Editing a minibinder against a bacterial nucleotidyltransferase domain-containing protein

The target, a bacterial nucleotidyltransferase domain-containing protein, had this sequence: MPAPRSDPRSKPTESTVADALTAALADASAPDVASAYLFGSIAEHRAHRESDVDIGVLLAWASHPTRAARFDAGIRLAGRLQGALGATVDLVVLNDAPPLLGRHVVAKGRRIHCRDAAADHAYVRDVQIRAADLEPWLRRMRELKLRALRG

The starting binder had 68 residues: SLFDEFDRQLEEFYELVMGEGNRANFSEYADLFEKAFEGDEEAKRRLFAKAAELGNADLIDHLAEFFD

A model of the two together, with the target as the first chain:
Amino acid sequence: MPAPRSDPRSKPTESTVADALTAALADASAPDVASAYLFGSIAEHRAHRESDVDIGVLLAWASHPTRAARFDAGIRLAGRLQGALGATVDLVVLNDAPPLLGRHVVAKGRRIHCRDAAADHAYVRDVQIRAADLEPWLRRMRELKLRALRG
Amino acid sequence: SLFDEFDRQLEEFYELVMGEGNRANFSEYADLFEKAFEGDEEAKRRLFAKAAELGNADLIDHLAEFFD
């Protein structure tokens, strides 16, 4: 594992993450990433040296047709980015992410890579619709759970 | 939070019903799930029957574990 940077003012930035991603995707064995988002503390300008790097990736469906293939692709990409950045990388495969997490990533994150804008736009629309379906039901179910806990 | 695992289980249910290429009407499943959670045994039986119609073994397993 590469050593962390020794400069106390050095921290992961949107540009260093985007550069590392671009380099990782240049490899012939890299997954086919339609778009990618940086989210969490770096995207919210709160990052420090030990901050996790939170990345969401939308994999091309045609070249990653199964959940297992998408999971494996995510693990490999996260490992490569972790090595390049010298920081812990939390990578979310947006294709399979829960809708509320996916919506959070696209709404609060910054898009740092986009090779297929049509696929990205379709995902963003779909995840917003799915999150809107899910949110009121989650609130109701939480109310039901609280009632059950009270007896 | 208090609801972390509960929310995770509910989101997993949503994803299993709505899964890749699946166009199930979620509100119908949600209504049955609510009633089953409140103890309605007929709603529970109908929920499992609808899961079987989808042919989604993972959904059936998830429901069995949730309501166990």

The site was mostly helical. One stretch of the target, from R130 to K145, offered the greasy side chains of L134, W137, L138, M141 and L144 among charges such as D133, R140 and R142. Nearby lay P98, P99 and L100. The binder met this surface mainly with its first two helices.

All structures and binding outcomes here were computed, not measured. Each mutant was built on the best design so far, the incumbent, and compared with it.

Mutant 1. M18A+F26W tightened the predicted grip on the target. The binder's F26 had rested against the target's W137. W26 kept that contact, reached D133 and hydrogen-bonded to its backbone, which a phenylalanine side chain cannot do. A18 gave up only a glancing touch on R130, while the binder's R23 gained I129 and a salt bridge with D133. The tryptophan was the likelier contributor, though it was not tested alone. This became the incumbent.

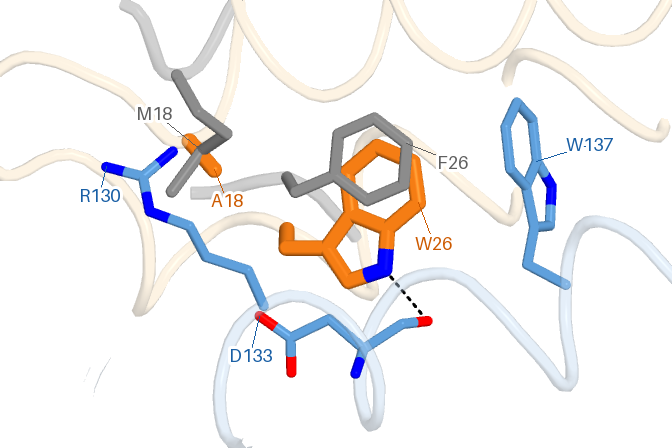
M18A+F26W near the target's R130, D133 and W137, with old side chains gray, new ones orange and target residues blue. Dashes in these pictures mark polar contacts in a single prediction; the discussion ignores those that don't recur across predictions.

Mutant 2. E11M+D61K performed about on par with the incumbent in the prediction. The binder's E11 had touched the target's L134, and M11 added P98, P99 and L100, a nonpolar patch suited to methionine. The binder's F3 moved from R142, K145 and L146 over to L100 and L101, and its D4 paired with K145. Position 61 stayed off the interface. The extra contacts brought no clear benefit, and neither edit was kept.

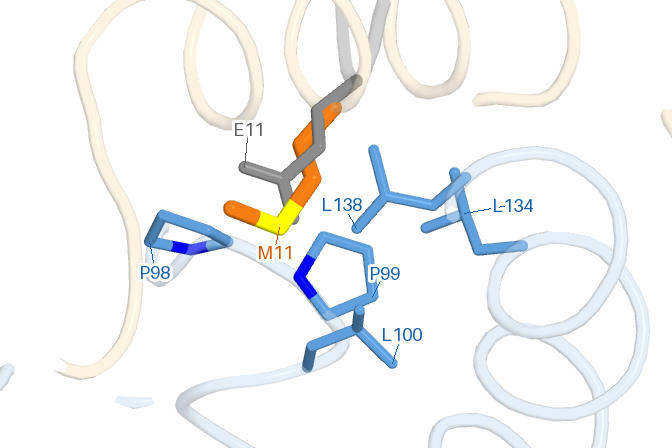
E11M with the target's P98, P99, L100, L134 and L138.

Mutant 3. Following F6E+L10F, the binder was expected to bind less tightly. Its F6 had covered the target's M141 and K145, whereas E6 formed a salt bridge with K145 but left M141. F10 met the same W137, L138 and M141 as the leucine had. Trading a hydrophobic ring for a charge at position 6 was the plausible cost, and the pair was dropped.

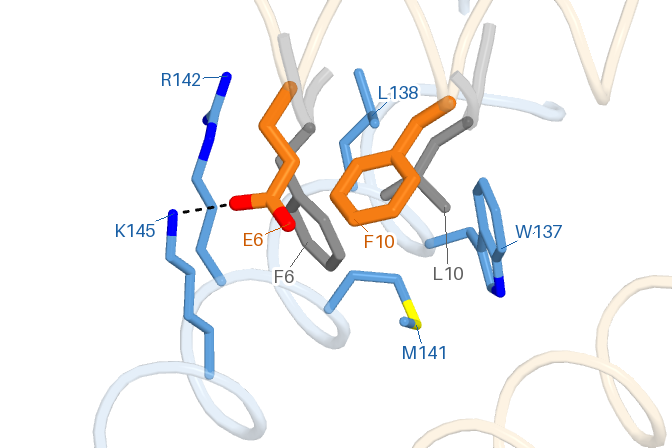
F6E+L10F among the target's W137, L138, M141, R142 and K145.

Mutant 4. The Y14F+E38V variant was predicted to keep roughly the incumbent's affinity. Without its hydroxyl, the binder's residue 14 lost a hydrogen bond to the target's D133, but the ring stayed against R130, D133 and L134 and added P99. V38 touched L144 as E38 had, and the binder's E11 slipped off L134. The ring seemed to matter more than the hydroxyl. The incumbent stayed.

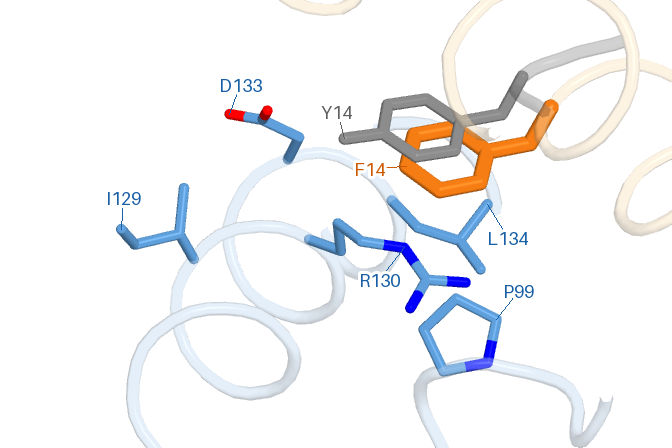
Y14F beside the target's P99, I129, R130, D133 and L134.

Mutant 5. For L2M+E11M+S27N, the computed outcome was positive for binding. The binder's L2 had only grazed the target's L146, but M2 settled against L101 and H104. M11 again spread over P98, P99, L100 and L134, with the same move of F3 and the same D4 salt bridge. N27, like S27, made no lasting contact. Since E11M had brought no gain in mutant 2, M2 may have made the difference by extending the nonpolar cover. All three edits were carried forward.

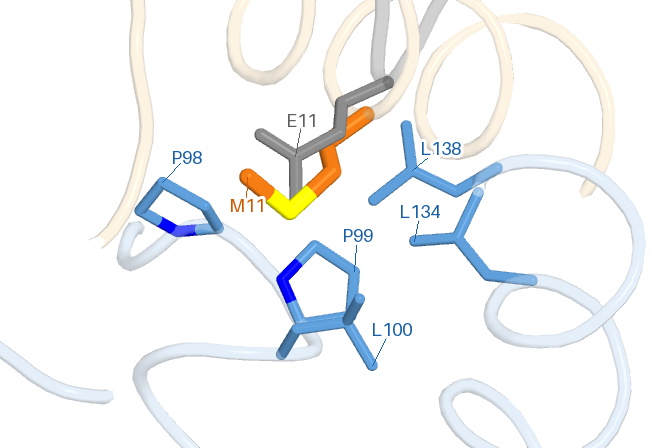
E11M against the target's P98, P99, L100, L134 and L138.

Mutant 6. Introducing F3Y+F6I sharply decreased the predicted affinity. The binder's F3 had lain on the target's L100 and L101, but Y3 found no stable partner. I6 kept K145 and lost M141. The binder's M2 also left H104, D4 left K145, and D7 left L138. A hydroxyl may be unwelcome on those leucines, and isoleucine may lack the reach of a ring. Both edits were discarded.

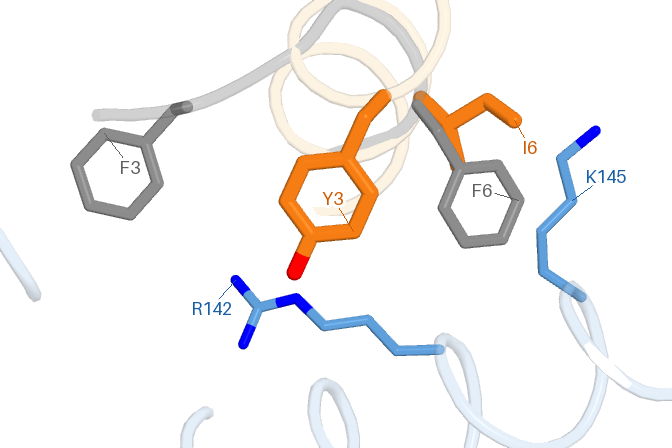
F3Y+F6I near the target's R142 and K145, with the old binder laid onto the new pose.

Mutant 7. With D4W+D7F+E15D, the modelled grip loosened greatly, and the binder could not be placed reliably. Its D4, D7 and E15 had formed salt bridges with the target's K145, R142 and R130, respectively. Two of these acids became bulky aromatics and the third was shortened. Lost charge pairing was a reasonable inference, though there were no new contacts to check it against. The incumbent stood.

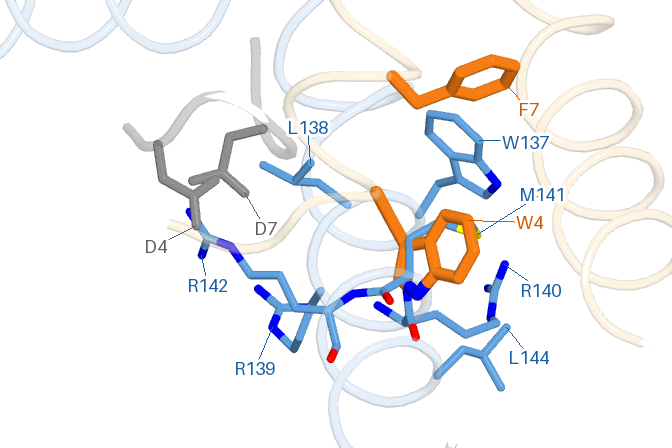
D4W+D7F laid onto the earlier design's pose, near the target's W137, L138, M141 and R142.

Mutant 8. Against the target, L10E+Y14W+E15Y was predicted to perform far worse than the incumbent. No dependable arrangement emerged, so only the old contacts offered clues. E10 would put a charge among the target's W137, L138 and M141, W14 would need more room beside D133 and L134, and Y15 could form no salt bridge with R130. Any of these could have hurt, and none was kept.

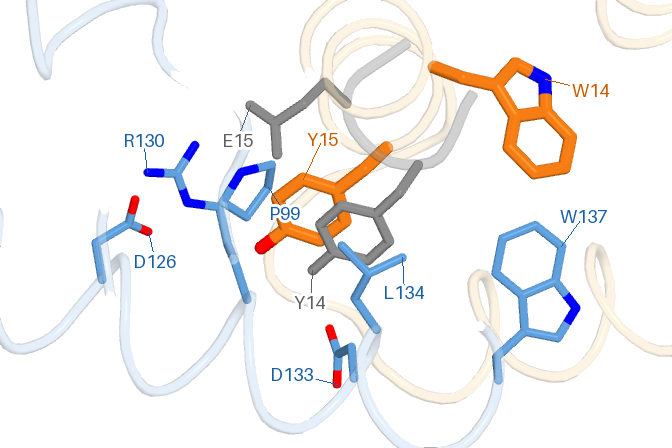
Y14W+E15Y laid onto the earlier design's pose, near the target's P99, R130, D133 and L134.

Mutant 9. After L10V+E34D, the binder was expected to hold the target less tightly. Both side chains became shorter. V10 retained the target's W137 but fell short of L138 and M141. D34 hydrogen-bonded to W137, giving up the glutamate's contacts with M141 and L144 and its salt bridge with R140. Some contacts appeared elsewhere, but the lost reach apparently outweighed them, and the pair was set aside.

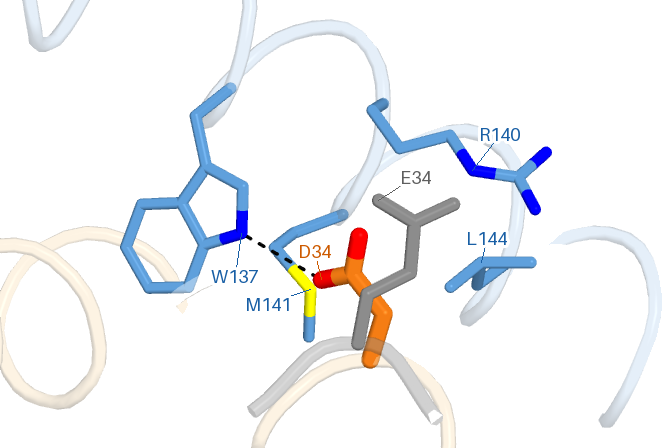
E34D with the target's W137, R140, M141 and L144.

Mutant 10. The F3L+F13W+R23H variant lost a great deal of predicted affinity. The binder's residue 3 left the target's L100 and L101 for R142, K145 and L146, while M2 left H104 and D4 lost its salt bridge. W13 touched W137 just as F13 had. H23 kept I129 and added R130, but offered D133 a hydrogen bond in place of a salt bridge. The rearranged N-terminus and the weaker charge pairing were both suspects. The incumbent remained.

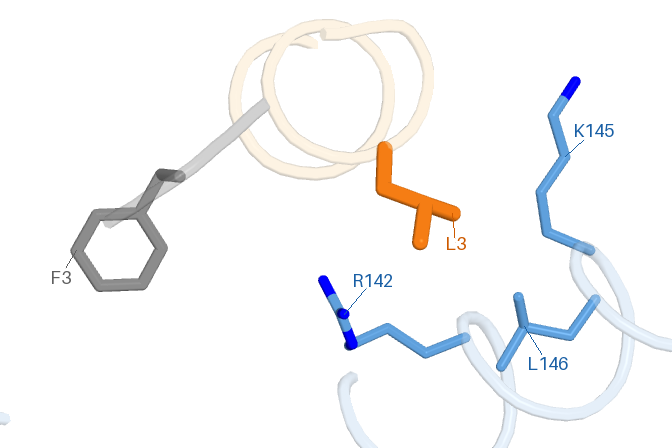
F3L near the target's R142, K145 and L146, with the old binder laid onto the new pose.

Mutant 11. Computed against the incumbent, L10F+D31Y came out favorable for binding. F10 held the leucine's partners on the target, W137, L138 and M141, and now reached L134 too. Y31 merely brushed W137, where D31 had made no lasting contact. The binder's N27 gained a hydrogen bond to W137 and E34 leaned on it, while F13 and F33 drew away. The larger ring probably filled this hydrophobic surface better, which suggested that F6E had been the liability in mutant 3. This became the incumbent.

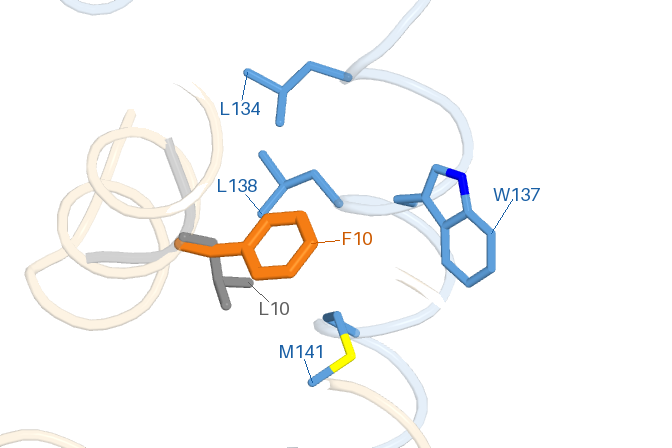
L10F among the target's L134, W137, L138 and M141.

Mutant 12. Introducing D7E+F37Y greatly lowered the computed affinity, although both edits were conservative. E7 kept the target's L138 and the salt bridge with R142. Y37 stayed on M141 and L144 but lost K145. Elsewhere the binder's D4 lost K145, F10 lost L134 and M11 lost P99, with a few gains in exchange. These shifts did not readily explain so large a drop. Neither edit was kept.

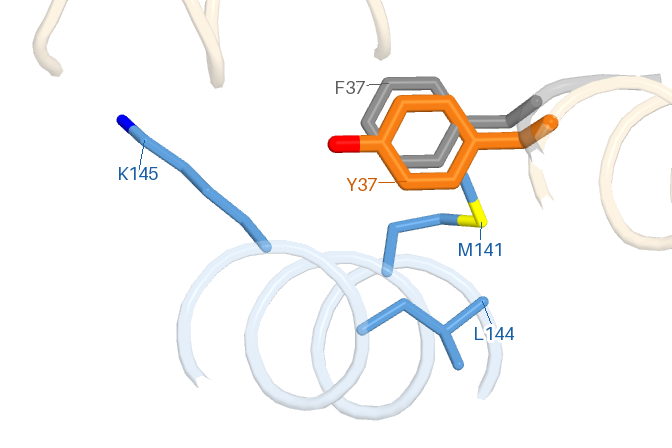
F37Y beside the target's M141, L144 and K145.

Mutant 13. The predicted grip of the F3L+F6Y variant was far looser, and no trustworthy binding position was found. The binder's F3 had covered the target's L100 and L101, and F6 had covered M141 and K145. One ring was removed and the other gained a polar hydroxyl, perhaps unsettling both patches. Their separate effects were unknown, and the incumbent stayed.

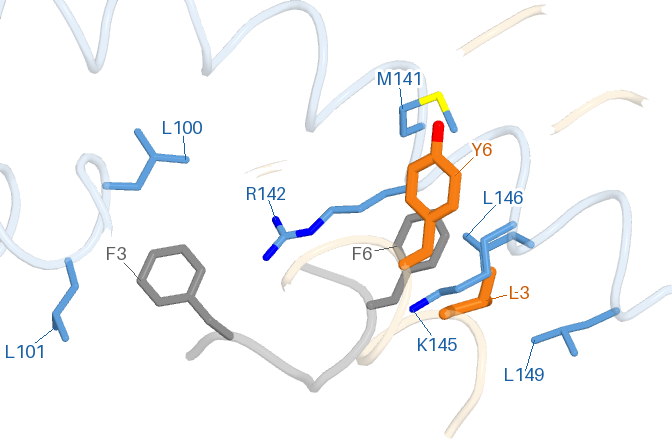
F3L+F6Y laid onto the earlier design's pose, near the target's L100, L101, M141 and K145.

Mutant 14. In the prediction, F3N+E38Q performed far worse than the incumbent. Small, polar N3 lost the target's L100 and L101. The binder's M2 also came off H104, and M11 off P98 and L100. Q38 still touched L144, and valine had seemed tolerable there, so suspicion fell on position 3, whose ring probably organized its neighbors. The pair was dropped.

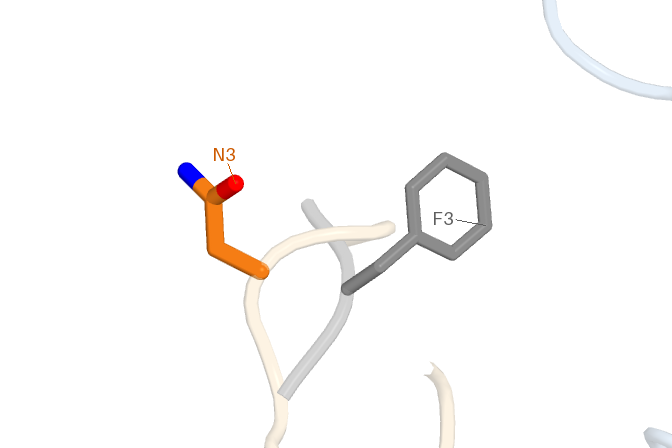
F3N, with the old binder laid onto the new pose and no target residue close enough to draw.

Mutant 15. Following D7S+E34D, much weaker binding was expected. S7 lost the salt bridge with the target's R142 and only skimmed that residue and L138. This time D34 kept the salt bridge with R140, but again missed L144. The binder's E38 also paired with R140, while its K35 came unfavorably close to that positive charge. The missing acid at position 7 and the shorter one at 34 could both have contributed. The incumbent stood.

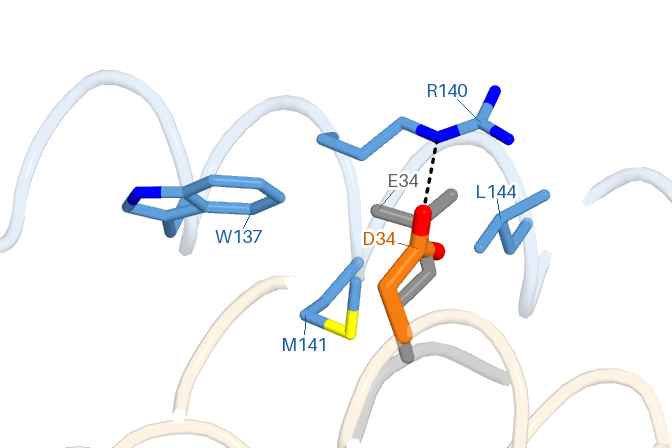
E34D beside the target's W137, R140, M141 and L144.

Mutant 16. The D7K+A30H+E34H variant was predicted to lose affinity heavily, and the binder had no reliable placement. K7 would face the target's R142 with a like charge, H34 would remove the acid paired with R140, and H30 might crowd W137, where alanine had fitted. These remained inferences, and the edits were not kept.

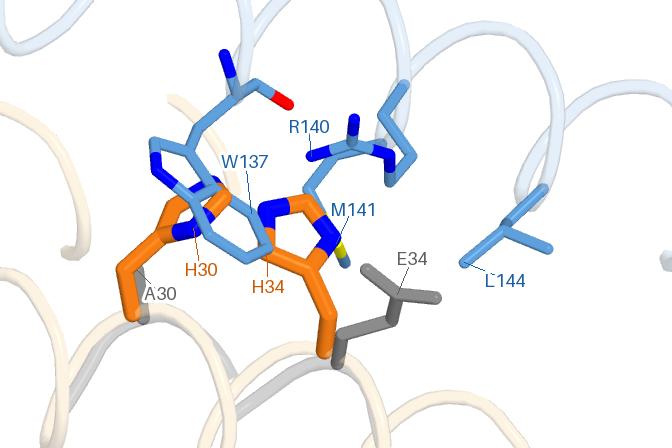
A30H+E34H laid onto the earlier design's pose, near the target's W137, R140, M141 and L144.

The best design overall was mutant 11, carrying L2M+L10F+E11M+M18A+F26W+S27N+D31Y. It was predicted to bind far better than the start, with a confidently modelled interface.

Its sequence was: SMFDEFDRQFMEFYELVAGEGNRANWNEYAYLFEKAFEGDEEAKRRLFAKAAELGNADLIDHLAEFFD

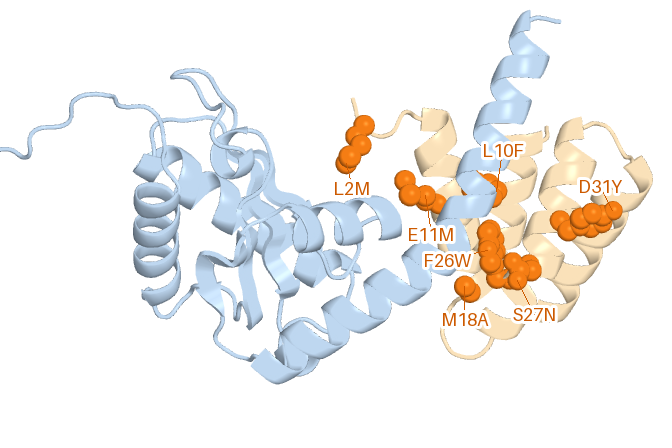
The whole final complex, with the target pale blue, the binder pale orange and side chains that differ from the start as orange spheres.

For this target, the predictions favored broad hydrophobic cover ringed by matched charges. On the binder, that meant phenylalanines at 6, 10 and 37 around the target's M141, an aromatic ring at 14 beside L134, and tryptophan at 26 against D133 and W137. The binder's F3, with methionines at 2 and 11, covered the target's patch from P98 to H104. Around the rim, the favored design paired its D4, D7, E15 and E34 with the target's K145, R142, R130 and R140, and its R23 with D133.

The predictions argued against replacing F3, F6 or D7, putting a charge or a smaller side chain at 10, shortening E34, or adding hydroxyls to the phenylalanines at the interface. Position 38 and the hydroxyl of Y14 looked more forgiving. Because every mutant combined edits, these preferences were firmer as a pattern than for any single residue.